# Mutating a nanobody against a Nocardioides sulfotransferase family protein

The target, a sulfotransferase family protein from Nocardioides: MCPVMCFADRGFVFLSMPKAGSTALQKHFARHAMILFRQPPGMKHMSAVTFETVLAPWLERYGHPRSDYETMCLVRDPLERAMSWWRYRARPEAAGQPNWTGDLSFAEFADRLISGEVPLGTSSNFVTDAAGAVIVDRMYRYEHLEAATAWMAEQLGIAPPVLEPTNVSPARQGEMDAGTRARLEEHYARDLGLYESAL

The starting nanobody, numbered sequentially rather than by an antibody scheme: QVQLQESGGGLVQPGGSLRLSCIASGRTSSILNIGWFRQVPGKERTFVSGINVRTDFAYYVNSVKGRFTISRDRAKNTVYLQMNSLKPEDTAVYYCAAYDRSLREYYWGQGTQVTVSS

This is the structural model for those sequences.
Amino acid sequence: MCPVMCFADRGFVFLSMPKAGSTALQKHFARHAMILFRQPPGMKHMSAVTFETVLAPWLERYGHPRSDYETMCLVRDPLERAMSWWRYRARPEAAGQPNWTGDLSFAEFADRLISGEVPLGTSSNFVTDAAGAVIVDRMYRYEHLEAATAWMAEQLGIAPPVLEPTNVSPARQGEMDAGTRARLEEHYARDLGLYESAL
Amino acid sequence: QVQLQESGGGLVQPGGSLRLSCIASGRTSSILNIGWFRQVPGKERTFVSGINVRTDFAYYVNSVKGRFTISRDRAKNTVYLQMNSLKPEDTAVYYCAAYDRSLREYYWGQGTQVTVSS
């Protein structure tokens, strides 16, 4: 579970989008960060707007003007990101908690996403300001993790890490029927466009 | 202070093309992105396309993706919006906008009218 990692002293800040972060990033890069927020989830996954309005002014006060660094994040296929949340919230340990999905089919869960009942924000809201403009400098597709880590290693002056296989659970891929996919693609049209534009 | 000057609007038939230009001048060191918004009478301005001035990352609202292309000429400090396959629903006043990361506010141009009509 990857937090925001600040390397403003080395020219970049990594913003960690929920369900689009990688454990490999934290494992290999956290020791190089000048600031890292492990808790609570709102600080750990601070959005681009929160970074620009809260943390960036503070960094500037202490010698890191905004012009000296880039912000970056990973972006994930929004349907895969939604599926990841649904699987995660279906664990028996979460039974009885708000947002447990263990008794929901993916189709029923998708209805709740579309209606706005699920506390999983969109990729677009994570990277855009109120006017809708993208305010993150550099975005990599989740599947291009090796390119992202190569770029980060270069900024830090370290060798690119050897990425370990992620903790992969058996997929529930056959649980998204075509009708549900079509509804989610319409709902996430902006997020899909963002994902397709990422590196 | 940043000043933005748009040009390139006009009247065009459906399926036609226009190229908008935005010249940025003044103190641009704090600008994160430059882009385009559009406004239909009686509605709020909506985002169309933008480009990050450091990385040249270009981004678009879905309704224009594949039809519009944003680009920039760094030497002329100019951002372009090439608009192809224009539709009647693209009719609007188009505003150049520059987001200032230090102020967390936009500078705006005066707008240029684009009309797509038979």

All structures and binding outcomes here were predicted by computer, and none was measured in an experiment.

## 1. Y99W

The Y99W variant was assessed against the starting design, the first running best, and its predicted binding was far weaker. The binder's Tyr99, in CDR3, had rested against Ile135 in a target loop. With tryptophan there, the complex could not be modelled reliably. The larger double ring may have been hard to accommodate, but there were no dependable contacts to confirm this.

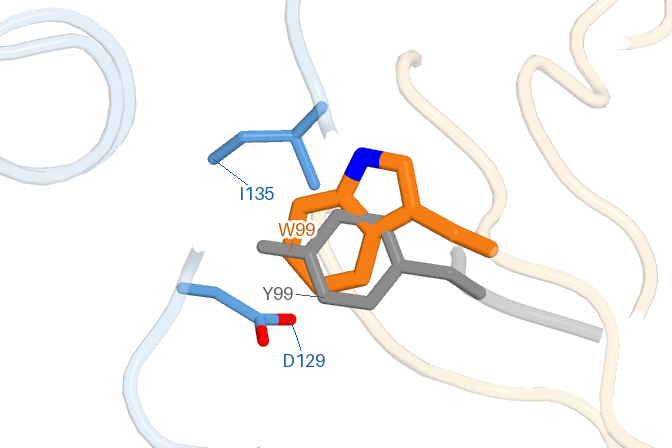
Y99W is shown near the target's Asp129 and Ile135, with the old side chain in gray, the new one in orange and target residues in blue. Throughout, dashed lines are the polar contacts of just the one model drawn; some don't hold up in repeat predictions, and the text doesn't count them.

## 2. Y99R

With Y99R, predicted binding went up. Arg99 gave up the tyrosine's contact with the target's Ile135 and instead lay against Asp129 in the same loop, forming a salt bridge. A long, flexible, positive side chain suits an exposed carboxylate, and this pairing probably contributed to the gain.

Contacts elsewhere in CDR3 also changed. The binder's Leu103 settled against the target's helical Glu52 and Thr53, while the binder's Arg104 lost its contact with Thr53 and its hydrogen bond to the Glu52 backbone. Y99R was carried forward as the running best.

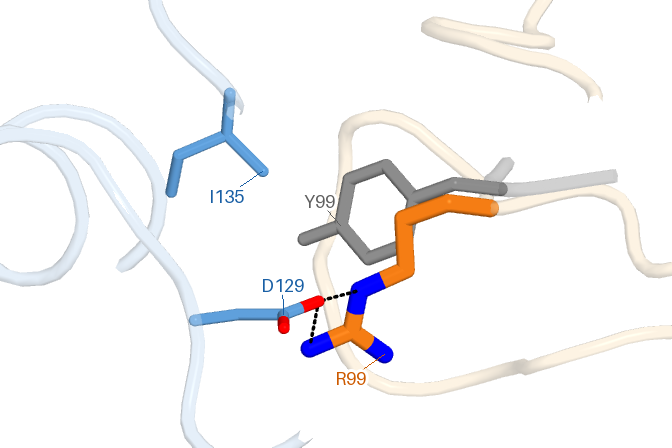
Y99R is shown with the target's Asp129 and Ile135.

## 3. L32R

Predicted binding after L32R deteriorated sharply. Leu32, in CDR1, had made a nonpolar contact with the target's Ile135, and the arginine variant yielded no trustworthy pose. Pressing a charged group against a hydrocarbon side chain costs it water without supplying a partner, which may explain the loss. Leu32 was retained.

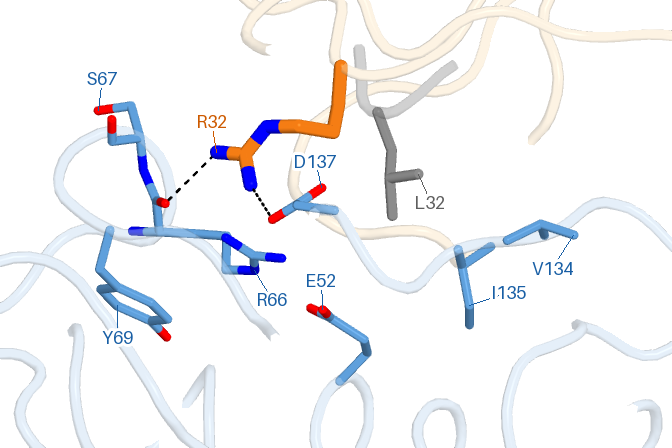
L32R is shown with target residues including Glu52, Arg66, Ile135 and Asp137.

## 4. N52D

The N52D variant was predicted to bind much more weakly than the running best. Asn52, in CDR2, had lain against the target's Asp137 and hydrogen-bonded to it, whereas the variant could not be placed with confidence. Aspartate has nearly the shape of asparagine, but it lacks the amide's hydrogen bond donor and carries a negative charge. Repulsion from Asp137 was therefore a likely cause, and Asn52 stayed.

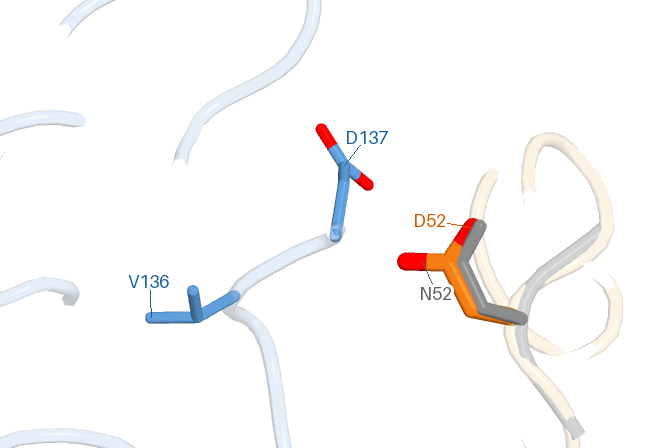
N52D is laid onto the earlier design's pose, beside the target's Val136 and Asp137.

## 5. R99S

Under R99S, computed binding went down. Arg99 had formed a salt bridge with the target's Asp129, while the short, neutral serine made no lasting contact with the target. This supported the idea that reach and positive charge were useful here. The loss was smaller than with tryptophan, which suggested that an unfilled position was easier to tolerate than an ill-fitting one. Arg99 was kept.

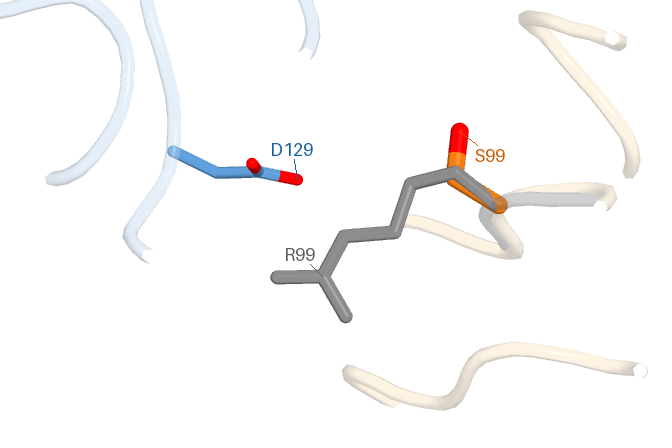
R99S is shown with the target's Asp129.

## 6. Y59L

Modelled binding after Y59L worsened greatly. Tyr59, in CDR2, had covered the target's Ala133 and Val134 and hydrogen-bonded to the Val134 backbone. Leucine left the binder without a credible pose. It removed both the flat ring and the hydroxyl, so this variant alone could not show which mattered. The running best was unchanged.

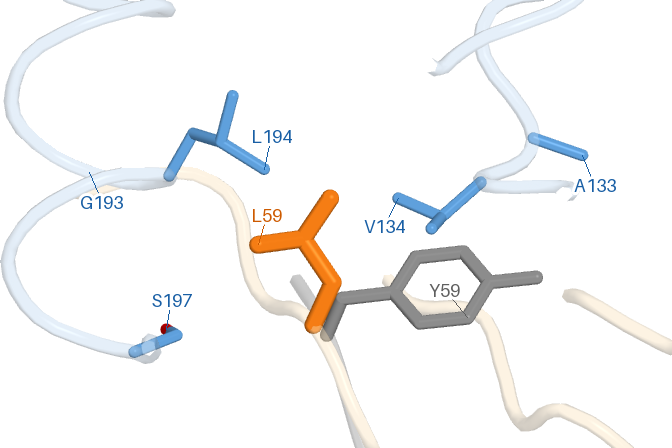
Y59L is shown with the target's Ala133, Val134, Gly193, Leu194 and Ser197.

## 7. R54T

For the R54T variant, predicted binding was weaker than that of the running best. Arg54, in CDR2, had hydrogen-bonded to the backbone of the target's Ser67, lain along Tyr69 and Glu70, and formed a salt bridge with Glu70. Threonine only rested against Glu70. It was presumably too short to reach the backbone, and it had no charge to offer the glutamate. Arg54 remained.

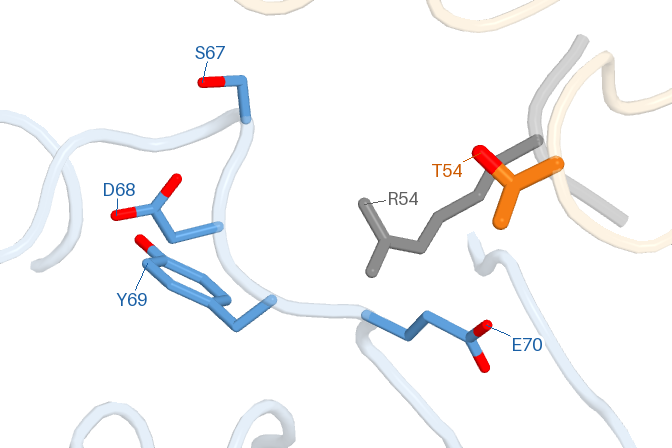
R54T is shown with the target's Ser67, Asp68, Tyr69 and Glu70.

## 8. N52K and T55K

With N52K and T55K together, predicted binding fell steeply. Both CDR2 residues had sat against the target's Asp137, with Asn52 hydrogen-bonding to that residue and Thr55 to its backbone. The double variant gave no reliable complex.

Lysines might seem natural partners for an aspartate, but their long chains may have been unable to reproduce the close fit of short polar residues. Neither mutation was tested alone, so the loss could not be assigned to either, and both were dropped.

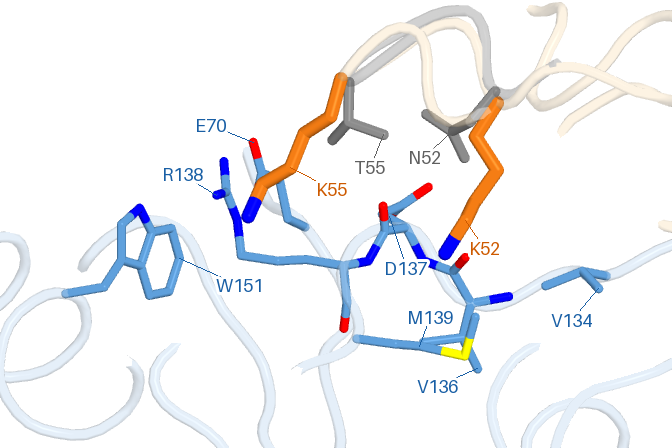
N52K and T55K are laid onto the earlier design's pose, with target residues including Glu70, Asp137, Arg138 and Met139.

## 9. Y59F

Predicted binding after Y59F improved. Phe59 kept the tyrosine's packing against the target's Ala133 and Val134 but, lacking a hydroxyl, lost the hydrogen bond to the Val134 backbone. The binder's framework residue Lys65 also lost a hydrogen bond to the target's Ser197.

These losses did not explain the gain, although the hydroxyl's bond may never have repaid the cost of removing it from water. Read alongside Y59L, the result suggested that the aromatic ring was what mattered. Y59F joined Y99R in the running best.

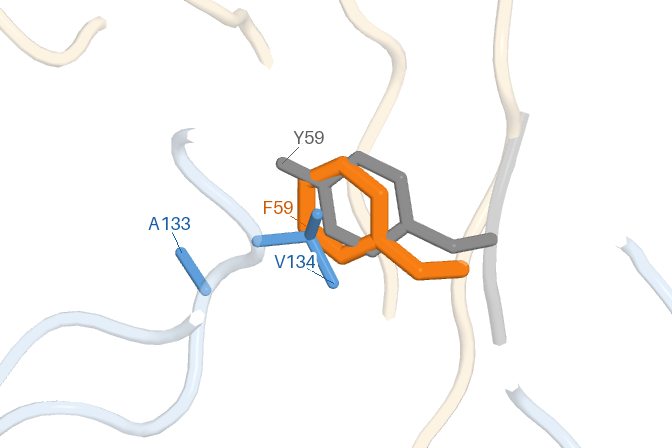
Y59F is shown with the target's Ala133 and Val134.

## 10. F59W and Y106N

The variant combining F59W and Y106N had far weaker predicted binding than the running best. Phe59 had lain on the target's Ala133 and Val134, while Tyr106, in CDR3, had hydrogen-bonded to the target's Asp129 and touched Ala131. No dependable pose emerged after the change. Tryptophan may have crowded one part of this target loop while asparagine fell short of another, but the pair could not separate those effects. Neither was adopted.

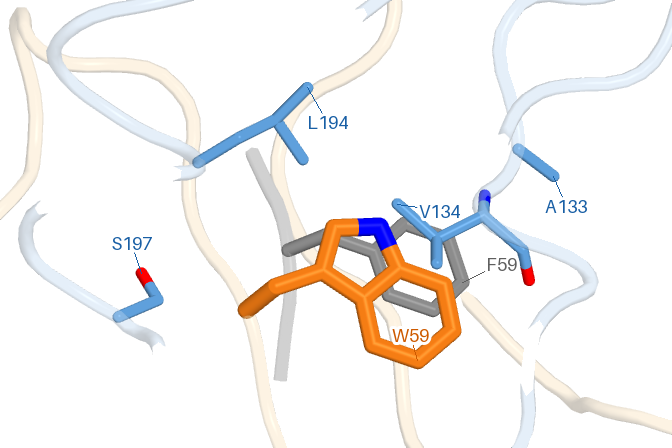
F59W is shown with the target's Ala133, Val134, Leu194 and Ser197.

## 11. F57R

With F57R, computed binding dropped a long way. Phe57, in CDR2, had packed against the target's Val134, Met139 and Ser197, whereas arginine made only a hydrogen bond to the Ser197 backbone. The binder's Phe59 left the target's Ala133 for Met139 and Ser197, and the salt bridge between the binder's Arg54 and the target's Glu70 disappeared. A charged side chain seemed a poor replacement on this largely nonpolar patch, and the mutation was discarded.

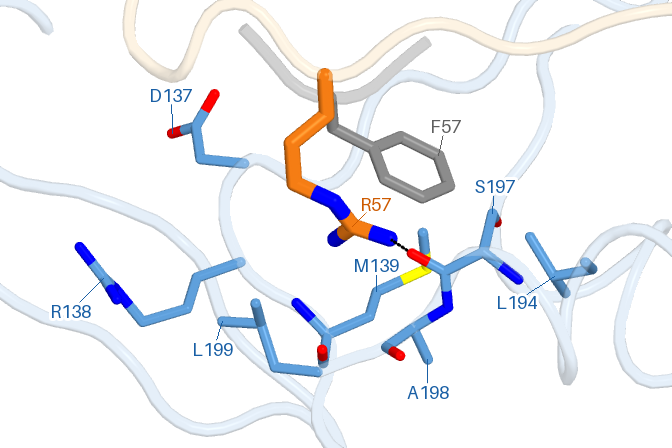
F57R is shown with target residues including Met139, Leu194, Ser197 and Ala198.

## 12. S30N and F57L

Modelled binding after S30N and F57L improved. Position 30, in CDR1, had no persistent target contact as either serine or asparagine. Leu57 still packed against Met139, on a target strand, but lost the phenylalanine's contacts with Val134 and Ser197. The binder's Arg54 gained a hydrogen bond to the backbone of the target's Tyr69.

A smaller hydrophobic residue may have let CDR2 sit more comfortably, but neither mutation was isolated, so the credit belonged to the pair. Both entered the running best.

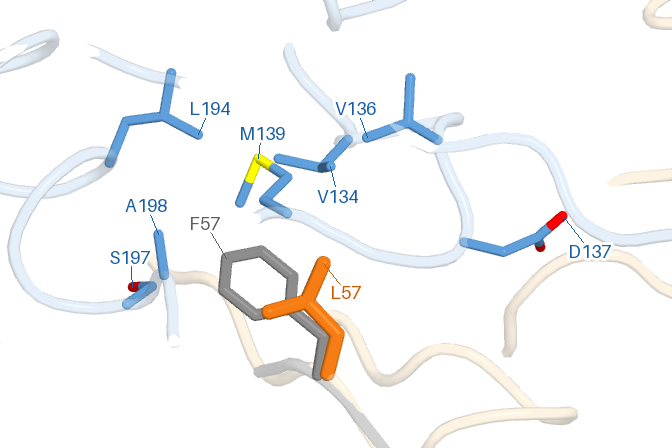
F57L is shown with target residues including Val134, Met139 and Ser197.

## 13. R99W

The R99W variant was predicted to bind far more weakly than the running best. Trp99 rested against the target's Ile135 and gave up the salt bridge with Asp129. The binder's Leu57 lost the target's Met139, and its Leu103 lost the target's Val49. The binder's Phe59 moved off the target's Ala133 and met Met139, Leu194 and Ser197.

Tryptophan had also fared badly in place of tyrosine, so the missing charge was unlikely to be the whole story. Its bulk probably disturbed the wider fit. Arg99 stayed.

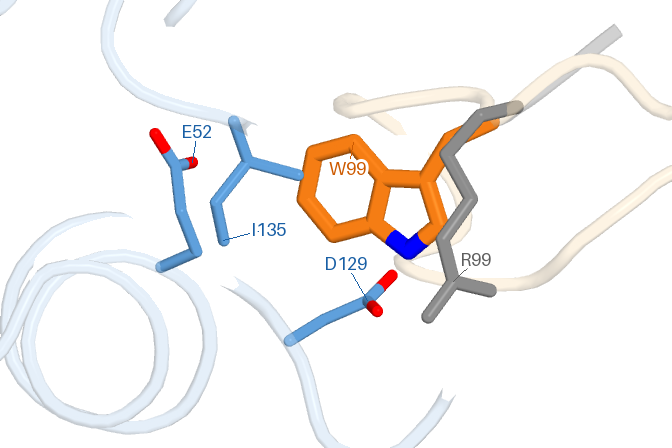
R99W is shown with the target's Glu52, Asp129 and Ile135.

## 14. N52L

With N52L, predicted binding went down. Leu52 touched the target's Val134, Val136 and Asp137 but could not make the asparagine's hydrogen bond to Asp137, and the binder shifted. Its Arg54 lost the hydrogen bonds to the target's Ser67 and Tyr69 backbones, and its Thr55 stopped packing against Asp137.

New contacts, from the binder's Leu32 to the target's Asp137 and from its Asn62 to the target's Arg190 backbone, evidently did not compensate. The neutral amide appeared to help hold CDR2 in position, and Asn52 was kept.

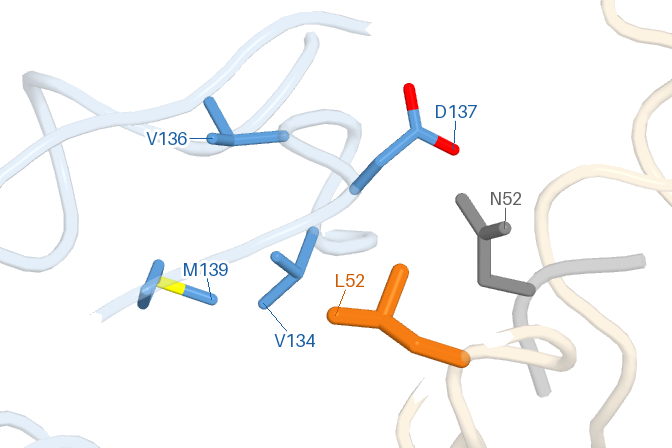
N52L is shown with the target's Val134, Val136, Asp137 and Met139.

## 15. L57R and R99W

Computed binding after L57R and R99W deteriorated severely. Leu57 had packed on the target's Met139 and Arg99 had paired with the target's Asp129, but the variant had no convincing pose. Arginine at 57 and tryptophan at 99 had each caused a large predicted loss alone, so both plausibly contributed. The running best stood.

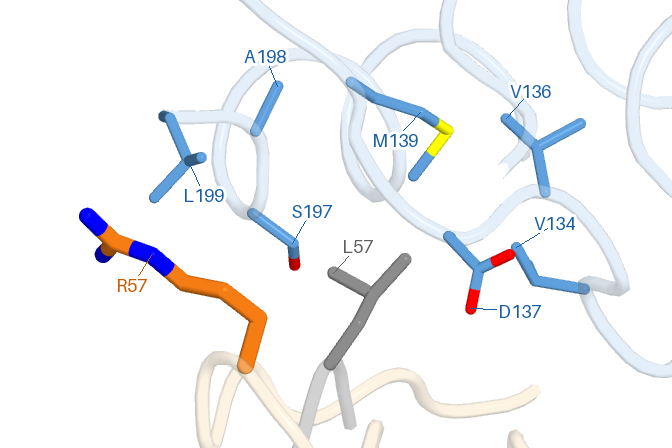
L57R is shown with target residues including Val134, Met139 and Ser197.

## 16. Y106N

For Y106N on its own, predicted binding was weaker than that of the running best. Tyr106 had hydrogen-bonded to the target's Asp129 and leaned on Ala131, while asparagine, polar but much shorter, held no stable target contact. The loss was milder than when it accompanied F59W. That hinted that Trp59 had added to the earlier damage, although the two variants came from different running bests. Tyr106 was retained.

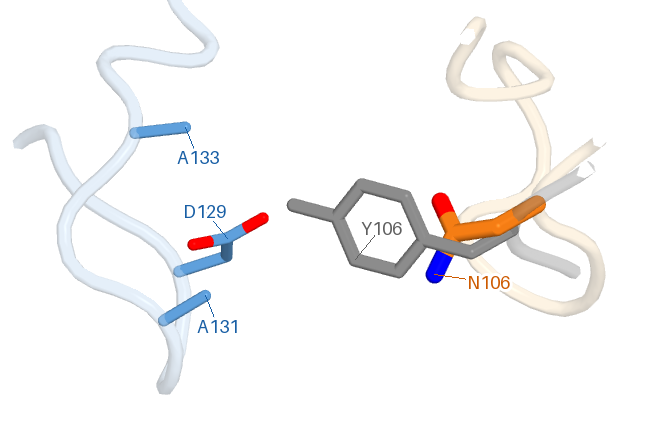
Y106N is shown with the target's Asp129, Ala131 and Ala133.

## The best design and what the predictions favored

The best design overall carried S30N, F57L, Y59F and Y99R. It had a confidently modelled interface and was predicted to bind far better than the starting nanobody.

Its sequence: QVQLQESGGGLVQPGGSLRLSCIASGRTSNILNIGWFRQVPGKERTFVSGINVRTDLAFYVNSVKGRFTISRDRAKNTVYLQMNSLKPEDTAVYYCAARDRSLREYYWGQGTQVTVSS

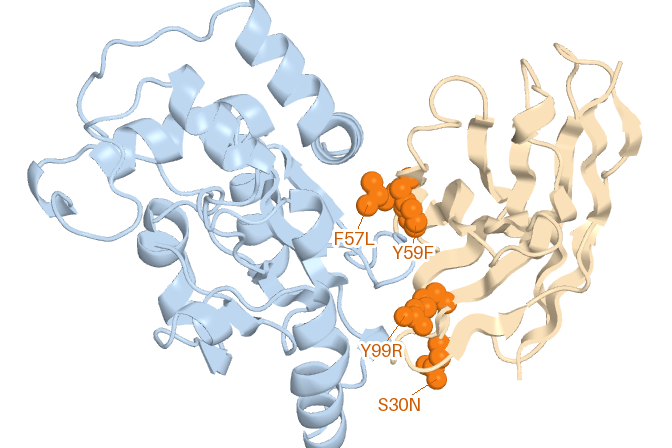
The whole final complex is shown with the target in pale blue, the binder in pale orange and the side chains that differ from the start as orange spheres.

The modelled interface centered on the target loop from Asp129 to Asp137, whose two aspartates preferred different partners. At Asp129, the predictions favored long side chains, with a positive arginine at binder position 99 and a hydrogen-bonding tyrosine at 106. At Asp137, they favored keeping the short, neutral, polar Asn52 and Thr55. Nearby, the binder's Arg54 supplied the reach to bond with the target's Ser67 and Tyr69 backbones.

On the nonpolar surfaces, the predictions favored leucine at binder position 32 against the target's Ile135, phenylalanine at 59 against Ala133 and Val134, and a hydrophobic residue at 57 against Met139. The binder's Leu103 and framework residues Phe37, Phe47 and Lys65 also made contacts, as did Asn33 in CDR1, but their preferences were not tested.

The predictions argued against arginine at 32 or 57, aspartate or leucine at 52, paired lysines at 52 and 55, leucine and possibly tryptophan at 59, and tryptophan at 99. They also disfavored shortening the side chains at 54, 99 or 106 to small polar ones that no longer reached their partners.